Scientist: What is the starting design, and how does it sit on its target?

Colleague: It is an antibody Fv against a YchJ family protein from Actinomycetes, possibly a single domain of it, and the models cannot place it on that target with any confidence. All the structures and binding outcomes here come from computed complexes, not from measurements.

Scientist: Here are the sequences, numbered sequentially along each chain, with no antibody numbering scheme.

Target: MAPTAERLMRSRFTAFARNDIDHLLRSWHPSTRPALLEPYAGLRWYRLDILRTERGGPFDRDGVVEFRAFHKGDRVGEQHEVSSFVREDGAWFYVAAF

Starting design: VH: EVKLVESGGGLVKPGGSLKLSCAASGFTFGLYAMSWIRQTPEKRLEWVATILTKRTNGYYPDSVKGRFTISKDNARNTLYLQMSSLRSGDTALYYCTRPITLALSLVVWGQGTTVTVSS VL: DVLMTQTPLSLPVSLGDQASISCRSSQSLPYFSPNRLLEWYLQKPGQSPKLLIYKISNRFSGVPDRFSGSGSGTDFTLKISRVEAEDLGVYYCFQVASLPLTFGSGTKLEIK

The predicted pose of the binder on its target:
Amino acid sequence: MAPTAERLMRSRFTAFARNDIDHLLRSWHPSTRPALLEPYAGLRWYRLDILRTERGGPFDRDGVVEFRAFHKGDRVGEQHEVSSFVREDGAWFYVAAF
Amino acid sequence: EVKLVESGGGLVKPGGSLKLSCAASGFTFGLYAMSWIRQTPEKRLEWVATILTKRTNGYYPDSVKGRFTISKDNARNTLYLQMSSLRSGDTALYYCTRPITLALSLVVWGQGTTVTVSS
Amino acid sequence: DVLMTQTPLSLPVSLGDQASISCRSSQSLPYFSPNRLLEWYLQKPGQSPKLLIYKISNRFSGVPDRFSGSGSGTDFTLKISRVEAEDLGVYYCFQVASLPLTFGSGTKLEIK
């Protein structure tokens, strides 16, 4: 289990890169979890830069991670996102993005 | 009824400062992220700032980062935009907006307050 | 930054015509969050913008079914099957996939 929101975000990036749908769904908070998840085919995720975190430590109950995730497909692109996380029953979950 | 009312706009010289306010009513203010969007005289829409529900820090495009500060006063149901080092390119109608709680779909807009930066 | 290019900039129509507005992004709009992507807004004369379409193709509450959105990757389209007088104004696409959030330049729908 990830000890921090940042570590969960990093594990989710790896899961996107490896098409590990089970990890993505398990780490998604039930209130926002999609019934079906299909990663965008034809993209290769190759780099994640964590830009800023707010709370999200081992004893916090919520956290925010700002990041850039880089991908290749027909061309190189990036997704700059701010994601929110909550910790419940000792585990971190992804909630939503800004 | 959900309502947003902006105020504090005006005429300011380049390099000057101005603080915009947005009075909110009809919803639980502290539960929503809030944003400022501006519309230039050329009618372009530009995202200016967003503040999340449990944060004191805002998020900004590079064009205003370091010059503008978004903040919330949950006790007063008021969103603010502190602007400094204003440039002519900041001339616009500034809208206060509220998204859906977990997304950025901008469902509520005020009527806007005009900021004019001119010599 | 993701640049959003709208065409046409001006679209003169007759009432009852079908209208089609295009929005192209400078990169694919993939997502880590399935609830974000591409939105469409209408600004009627003298009013604030109003949300029409979110998540590429979902009509917001109260939006007539003559409005439809579609697209994927970098190419997105808003269609109006039969233009009515209340549809006049400026349409903006808005990408909410990657910061900074960016609008298209706008398409003015106007009567010939």

Each variant is compared with the parent, the best design up to that point. What does valine in place of light Arg36, in CDR-L1, do?

Colleague: It is predicted to be deleterious, so arginine stays. A long, positive side chain gives way to a short, greasy one, but neither complex has a reliable pose, so no contact can be blamed.

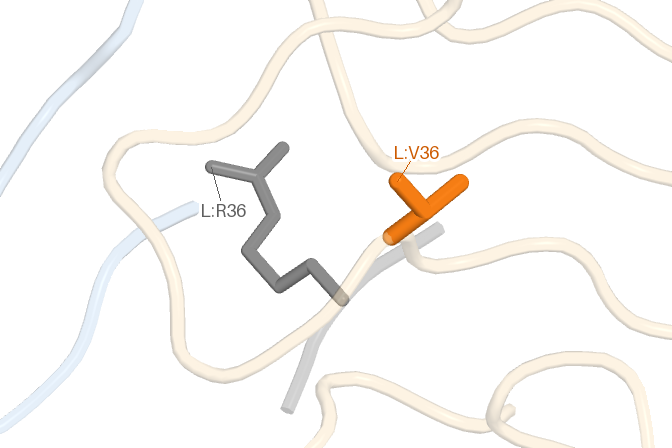
Valine (new, orange) in place of light Arg36 (old, gray), with the old binder laid onto the new pose; target residues are blue in close-ups, but none is near enough to draw here. Throughout, dashed lines are the polar contacts of just the one model drawn; the text follows the consensus of the predictions, so the two can differ.

Scientist: What about glutamate in place of heavy Leu102, in CDR-H3?

Colleague: That variant is expected to be a stronger binder and becomes the parent. The antibody can now be placed, although Glu102 makes no consistent contact with the target. Glutamate may suit a solvent-facing spot better than leucine, but the contacts don't explain the gain.

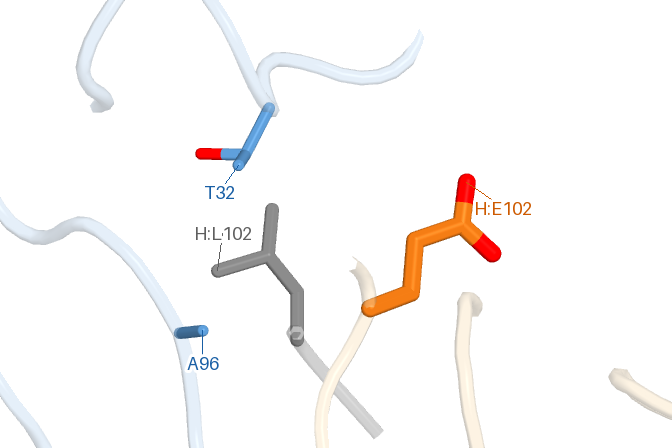
Glutamate in place of heavy Leu102, with target Thr32 and Ala96.

Scientist: And lysine in place of heavy Thr56, in CDR-H2?

Colleague: It is expected to hurt badly, and threonine is retained. Thr56 only grazes target Glu54, while with lysine the pose becomes uncertain again. Losing so faint a contact hardly accounts for that, so the cause is unclear.

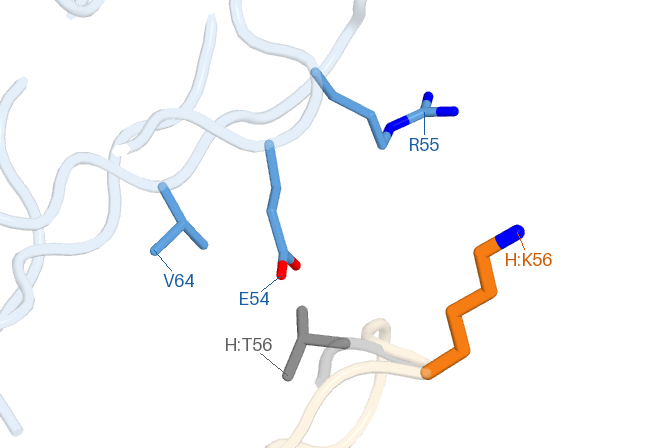
Lysine in place of heavy Thr56, with target Glu54, Arg55 and Val64.

Scientist: How does glycine in place of light Tyr31, in CDR-L1, fare?

Colleague: The mutation is predicted to be beneficial and is carried forward. Tyr31 rests against target Pro39 and Tyr40 and hydrogen-bonds to the Tyr40 backbone. Glycine gives up the packing and bonds to Tyr40 through its own backbone. Light Pro30 leaves target Gln79, while light Phe32 now packs there and forms a backbone hydrogen bond to target Glu81. Removing the side chain probably frees the loop to seat the neighboring phenylalanine better.

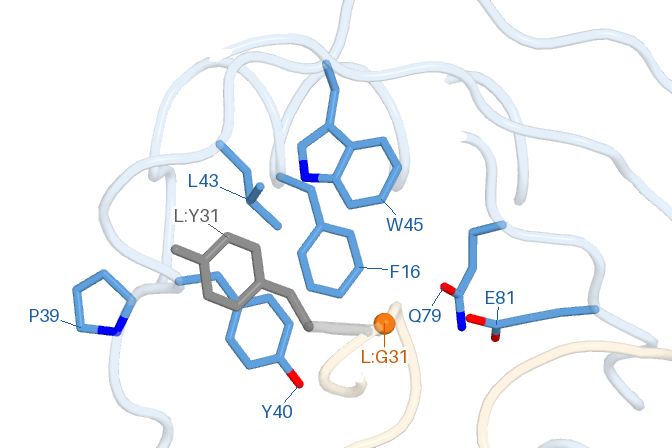
Glycine in place of light Tyr31, with target residues including Pro39, Tyr40, Gln79 and Glu81.

Scientist: What happens with glycine in place of heavy Arg55, in CDR-H2?

Colleague: This is expected to help, and the variant takes over as parent. The arginine only brushes target Glu54 and Arg55, and glycine has no lasting contact. Plausibly, it helps to remove a positive charge near the target's arginine, or glycine eases the turn of the loop.

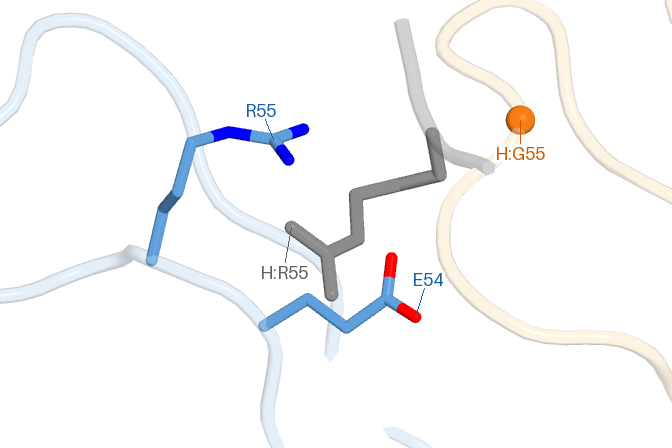
Glycine in place of heavy Arg55, with target Glu54 and Arg55.

Scientist: What about tyrosine in place of heavy Leu52, in the same loop?

Colleague: The prediction is a weaker binder, so leucine remains. Leu52 nestles against target Val64 and Phe98, whereas tyrosine keeps only Phe98. Packing is also lost between heavy Lys54 and target Arg55, and between light Leu101 and target Phe98. The larger, rigid ring seems to fit this hydrophobic patch poorly and disturb the residues around it.

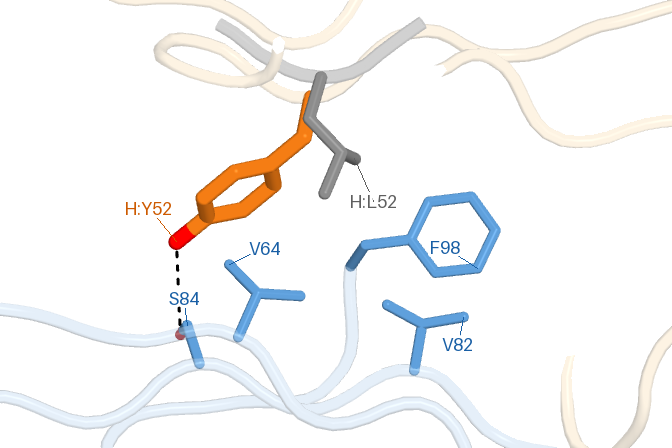
Tyrosine in place of heavy Leu52, with target Val64, Val82, Ser84 and Phe98.

Scientist: Suppose tyrosine goes back in place of light Gly31.

Colleague: The reversal is predicted to be deleterious, and glycine stays. In this parent, Gly31 lies at the fringe of target Gln79 and Glu81. Tyrosine skims those residues and target Phe16 without recovering its earlier packing. That fits the idea that the loop does better without bulk here.

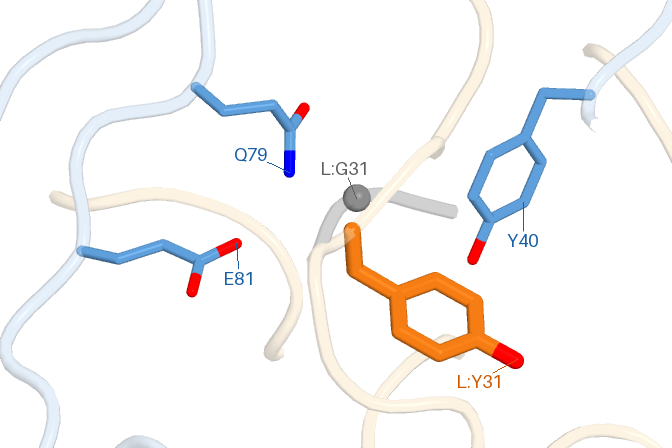
Tyrosine in place of light Gly31, with target Tyr40, Gln79 and Glu81.

Scientist: How about asparagine in place of heavy Tyr59, in CDR-H2?

Colleague: It is expected to be a much weaker binder and is dropped. Tyr59 lies across target Arg52, Glu66, Val82 and Phe98. Asparagine hydrogen-bonds to Arg52 but packs only against Phe98, and heavy Gly58 loses its backbone bond to Arg52. Heavy Lys54 trades packing for a backbone bond to target Arg55, while light Pro34 gains contact with target Pro34, and light Leu99 with target Glu81. These additions apparently cannot replace a broad ring covering the target's strands.

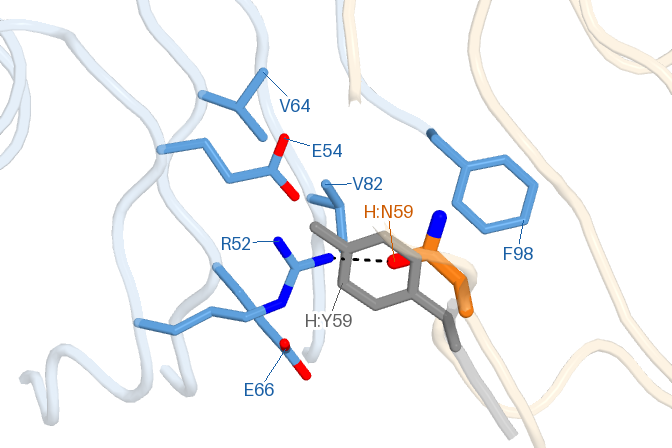
Asparagine in place of heavy Tyr59, with target residues including Arg52, Glu66, Val82 and Phe98.

Scientist: What does lysine in place of heavy Thr56 do in the current parent?

Colleague: Here it is predicted to be neutral, and the parent is unchanged. Thr56 now hydrogen-bonds to target Glu54, and lysine reduces that to a glancing contact, so the bond appears dispensable. The same mutation was very costly before the two glycines arrived, which shows how much a prediction can depend on the surrounding sequence.

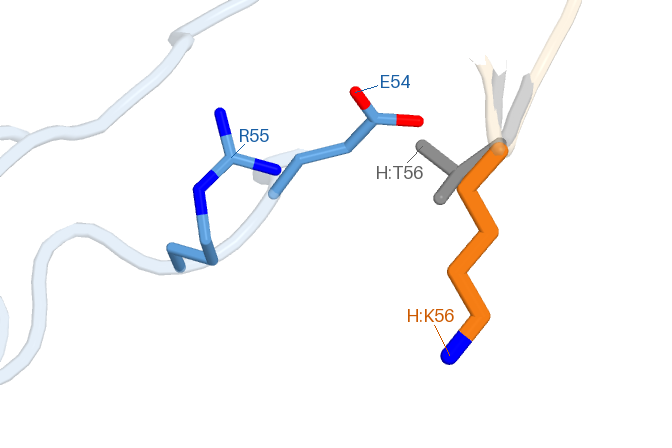
Lysine in place of heavy Thr56, with target Glu54 and Arg55.

Scientist: And phenylalanine in place of light Leu99, in CDR-L3?

Colleague: That is expected to hurt, so it is not kept. Both residues pack against target His80 and pair with it backbone to backbone, but phenylalanine contacts target Val82 instead of Phe98. Heavy Thr50 also loses Phe98, light Pro30 loses target Tyr40, and heavy Gly58 loses its bond to target Arg52, although heavy Asn57 gains one there. Leucine probably suits the space around Phe98 better than a ring does.

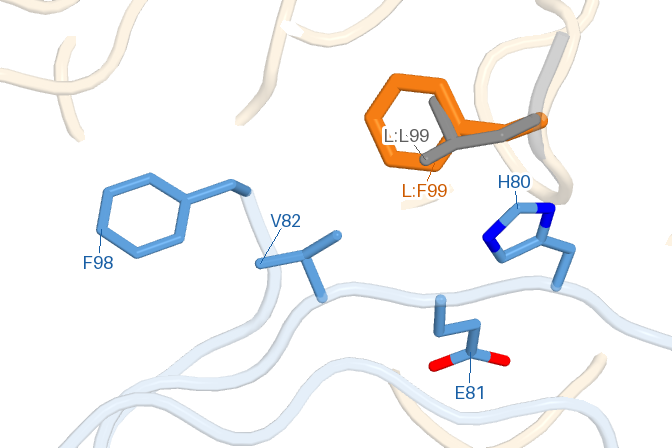
Phenylalanine in place of light Leu99, with target His80, Glu81, Val82 and Phe98.

Scientist: What about phenylalanine in place of heavy Tyr59?

Colleague: Predicted binding is about the same, and tyrosine stays. The ring still covers target Arg52, Glu66 and Val82, though both it and light Leu101 lose touch with target Phe98. Taken with the asparagine variant, this suggests that the aromatic ring matters and the hydroxyl adds little.

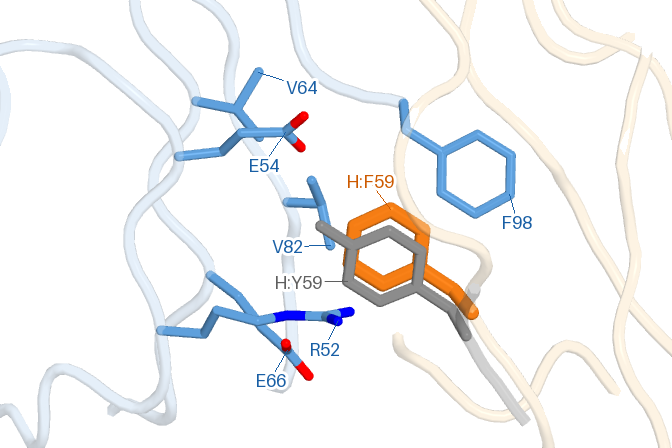
Phenylalanine in place of heavy Tyr59, with target residues including Arg52, Glu66, Val82 and Phe98.

Scientist: Next door, what does asparagine in place of heavy Gly58 do?

Colleague: It is predicted to be strongly deleterious, so glycine is retained. The backbone hydrogen bond from Gly58 to target Arg52 dwindles to a marginal contact, and new packing of light Ser98 against target Gln79 does not make up for it. This stretch of CDR-H2 may need glycine's small size or backbone freedom to approach the arginine.

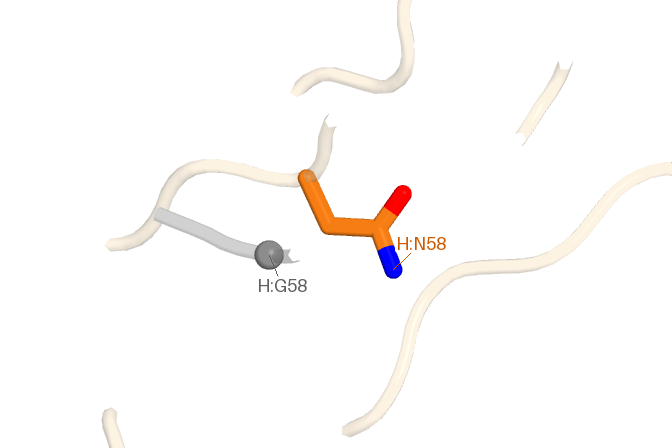
Asparagine in place of heavy Gly58, with no target residue near enough to draw.

Scientist: How does aspartate in place of light Pro30, in CDR-L1, turn out?

Colleague: A weaker binder is expected, and proline remains. Pro30 sits against target Tyr40, while aspartate only skirts target Leu43, Trp45 and Gln79. Light Phe32 loses its packing on Gln79 and its bond to target Glu81, and light Leu101 loses target Phe98. In exchange, light Ser33 bonds to target Tyr94 and light Ser98 packs against Gln79. Proline likely shapes the loop for Phe32, and a charge is a poor match for these largely hydrophobic neighbors.

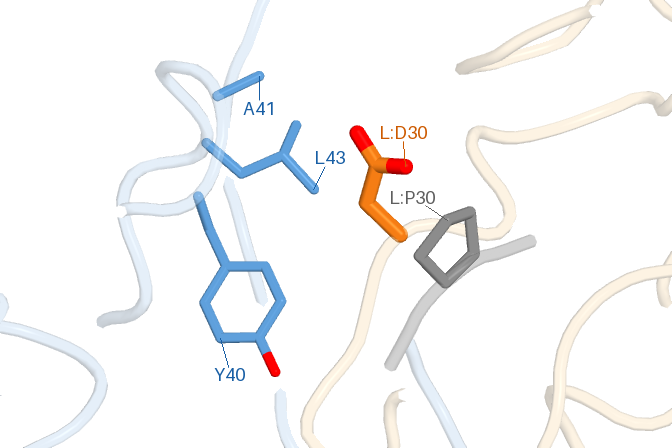
Aspartate in place of light Pro30, with target Tyr40, Ala41 and Leu43.

Scientist: And methionine in place of heavy Thr56?

Colleague: The predicted effect is neutral, so the parent stands. Methionine keeps a hydrogen bond to target Glu54, made through the backbone, and light Ser33 gains one to target Tyr94. As with lysine, this parent seems to tolerate a longer side chain here.

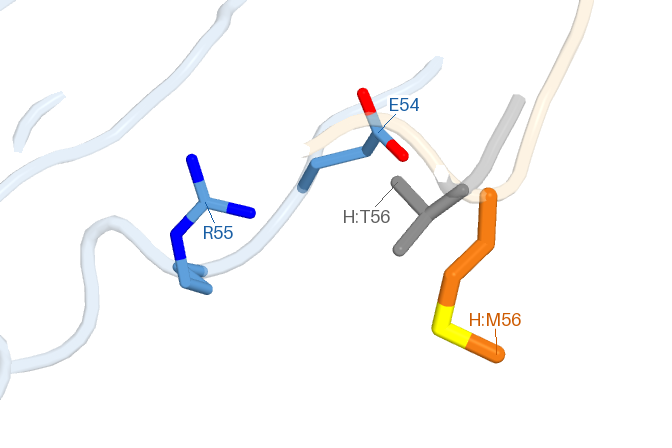
Methionine in place of heavy Thr56, with target Glu54 and Arg55.

Scientist: What happens with glutamate in place of light Gly31?

Colleague: It is expected to hurt a great deal and is set aside. Where glycine lies near target Gln79 and Glu81, glutamate brushes target Phe16, Leu37, Glu38 and Tyr40. Light Pro30 shifts from Tyr40 to target Leu43 and Trp45, and light Phe32 loses its backbone bond to Glu81, which light Ser33 now bonds to instead. As with tyrosine, a side chain here seems unwelcome, and a negative charge near Glu38 may add to the cost.

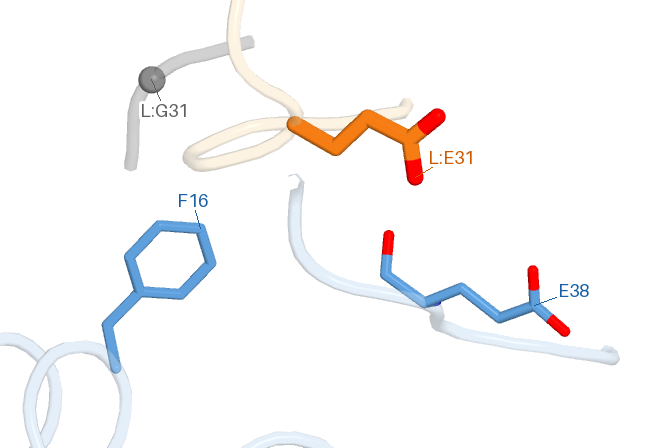
Glutamate in place of light Gly31, with the old binder laid onto the new pose and target Phe16 and Glu38 shown.

Scientist: What about lysine in place of heavy Asn57, in CDR-H2?

Colleague: That variant is predicted to be a far weaker binder, so asparagine stays. Asn57 packs against target Arg52 and hydrogen-bonds to target Glu54. Lysine keeps the packing but loses the bond and brings a positive charge close to Arg52. Heavy Gly58 loses its bond to Arg52, and heavy Lys54 its packing on target Arg55. Heavy Tyr59 gains a bond to Arg52 and light Pro30 reaches target Leu43 and Trp45, but repulsion and the lost bonds probably outweigh that.

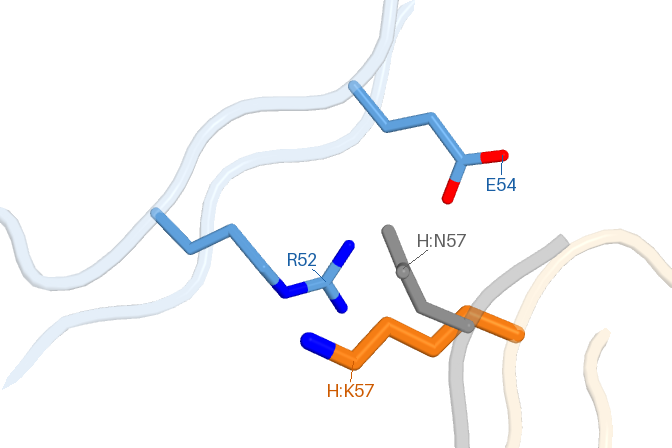
Lysine in place of heavy Asn57, with target Arg52 and Glu54.

Scientist: Which design comes out best overall?

Colleague: The one with glutamate in place of heavy Leu102, glycine in place of heavy Arg55 and glycine in place of light Tyr31. It is predicted to be a far stronger binder than the start, with a confidently modeled interface, although none of the new residues is itself a main contact.

Final design: VH: EVKLVESGGGLVKPGGSLKLSCAASGFTFGLYAMSWIRQTPEKRLEWVATILTKGTNGYYPDSVKGRFTISKDNARNTLYLQMSSLRSGDTALYYCTRPITEALSLVVWGQGTTVTVSS VL: DVLMTQTPLSLPVSLGDQASISCRSSQSLPGFSPNRLLEWYLQKPGQSPKLLIYKISNRFSGVPDRFSGSGSGTDFTLKISRVEAEDLGVYYCFQVASLPLTFGSGTKLEIK

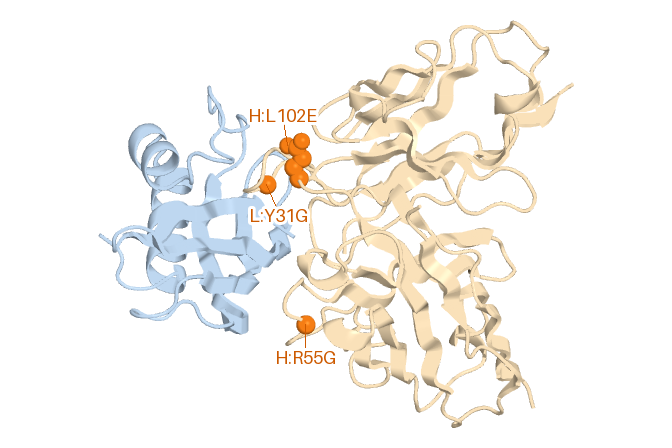
The whole final complex, with the target pale blue, the binder pale orange and the side chains that differ from the start as orange spheres.

Scientist: So what does this target want from a binder?

Colleague: The predictions favor a hydrophobic cluster around target Phe98, built from heavy Trp47, Thr50, Leu52, Tyr59 and Leu104 and light Leu99 and Leu101. Light Arg36 joins it and hydrogen-bonds to the backbone of target Ala97 and Phe98. Leucine is preferred to the rings tried at heavy 52 and light 99, while heavy 59 wants an aromatic side chain.

At target Arg52 and Glu54, they favor a small, neutral hydrogen-bonding residue, heavy Asn57, followed by Gly58. Heavy Lys54 forms a salt bridge with target Asp62, and heavy 56 is tolerant once the glycines at heavy 55 and light 31 are present.

In the light chain, Phe32 fills a site formed by target Phe13, Phe16, Trp45, Phe67, Ala69, Gln79 and Glu81, apparently helped by Pro30 and Gly31, while CDR-L3 hydrogen-bonds along target Gln79 and His80. The models argue against positive side chains at heavy 55 and 57, acidic ones at light 30 and 31, and added bulk at light 31 or heavy 58.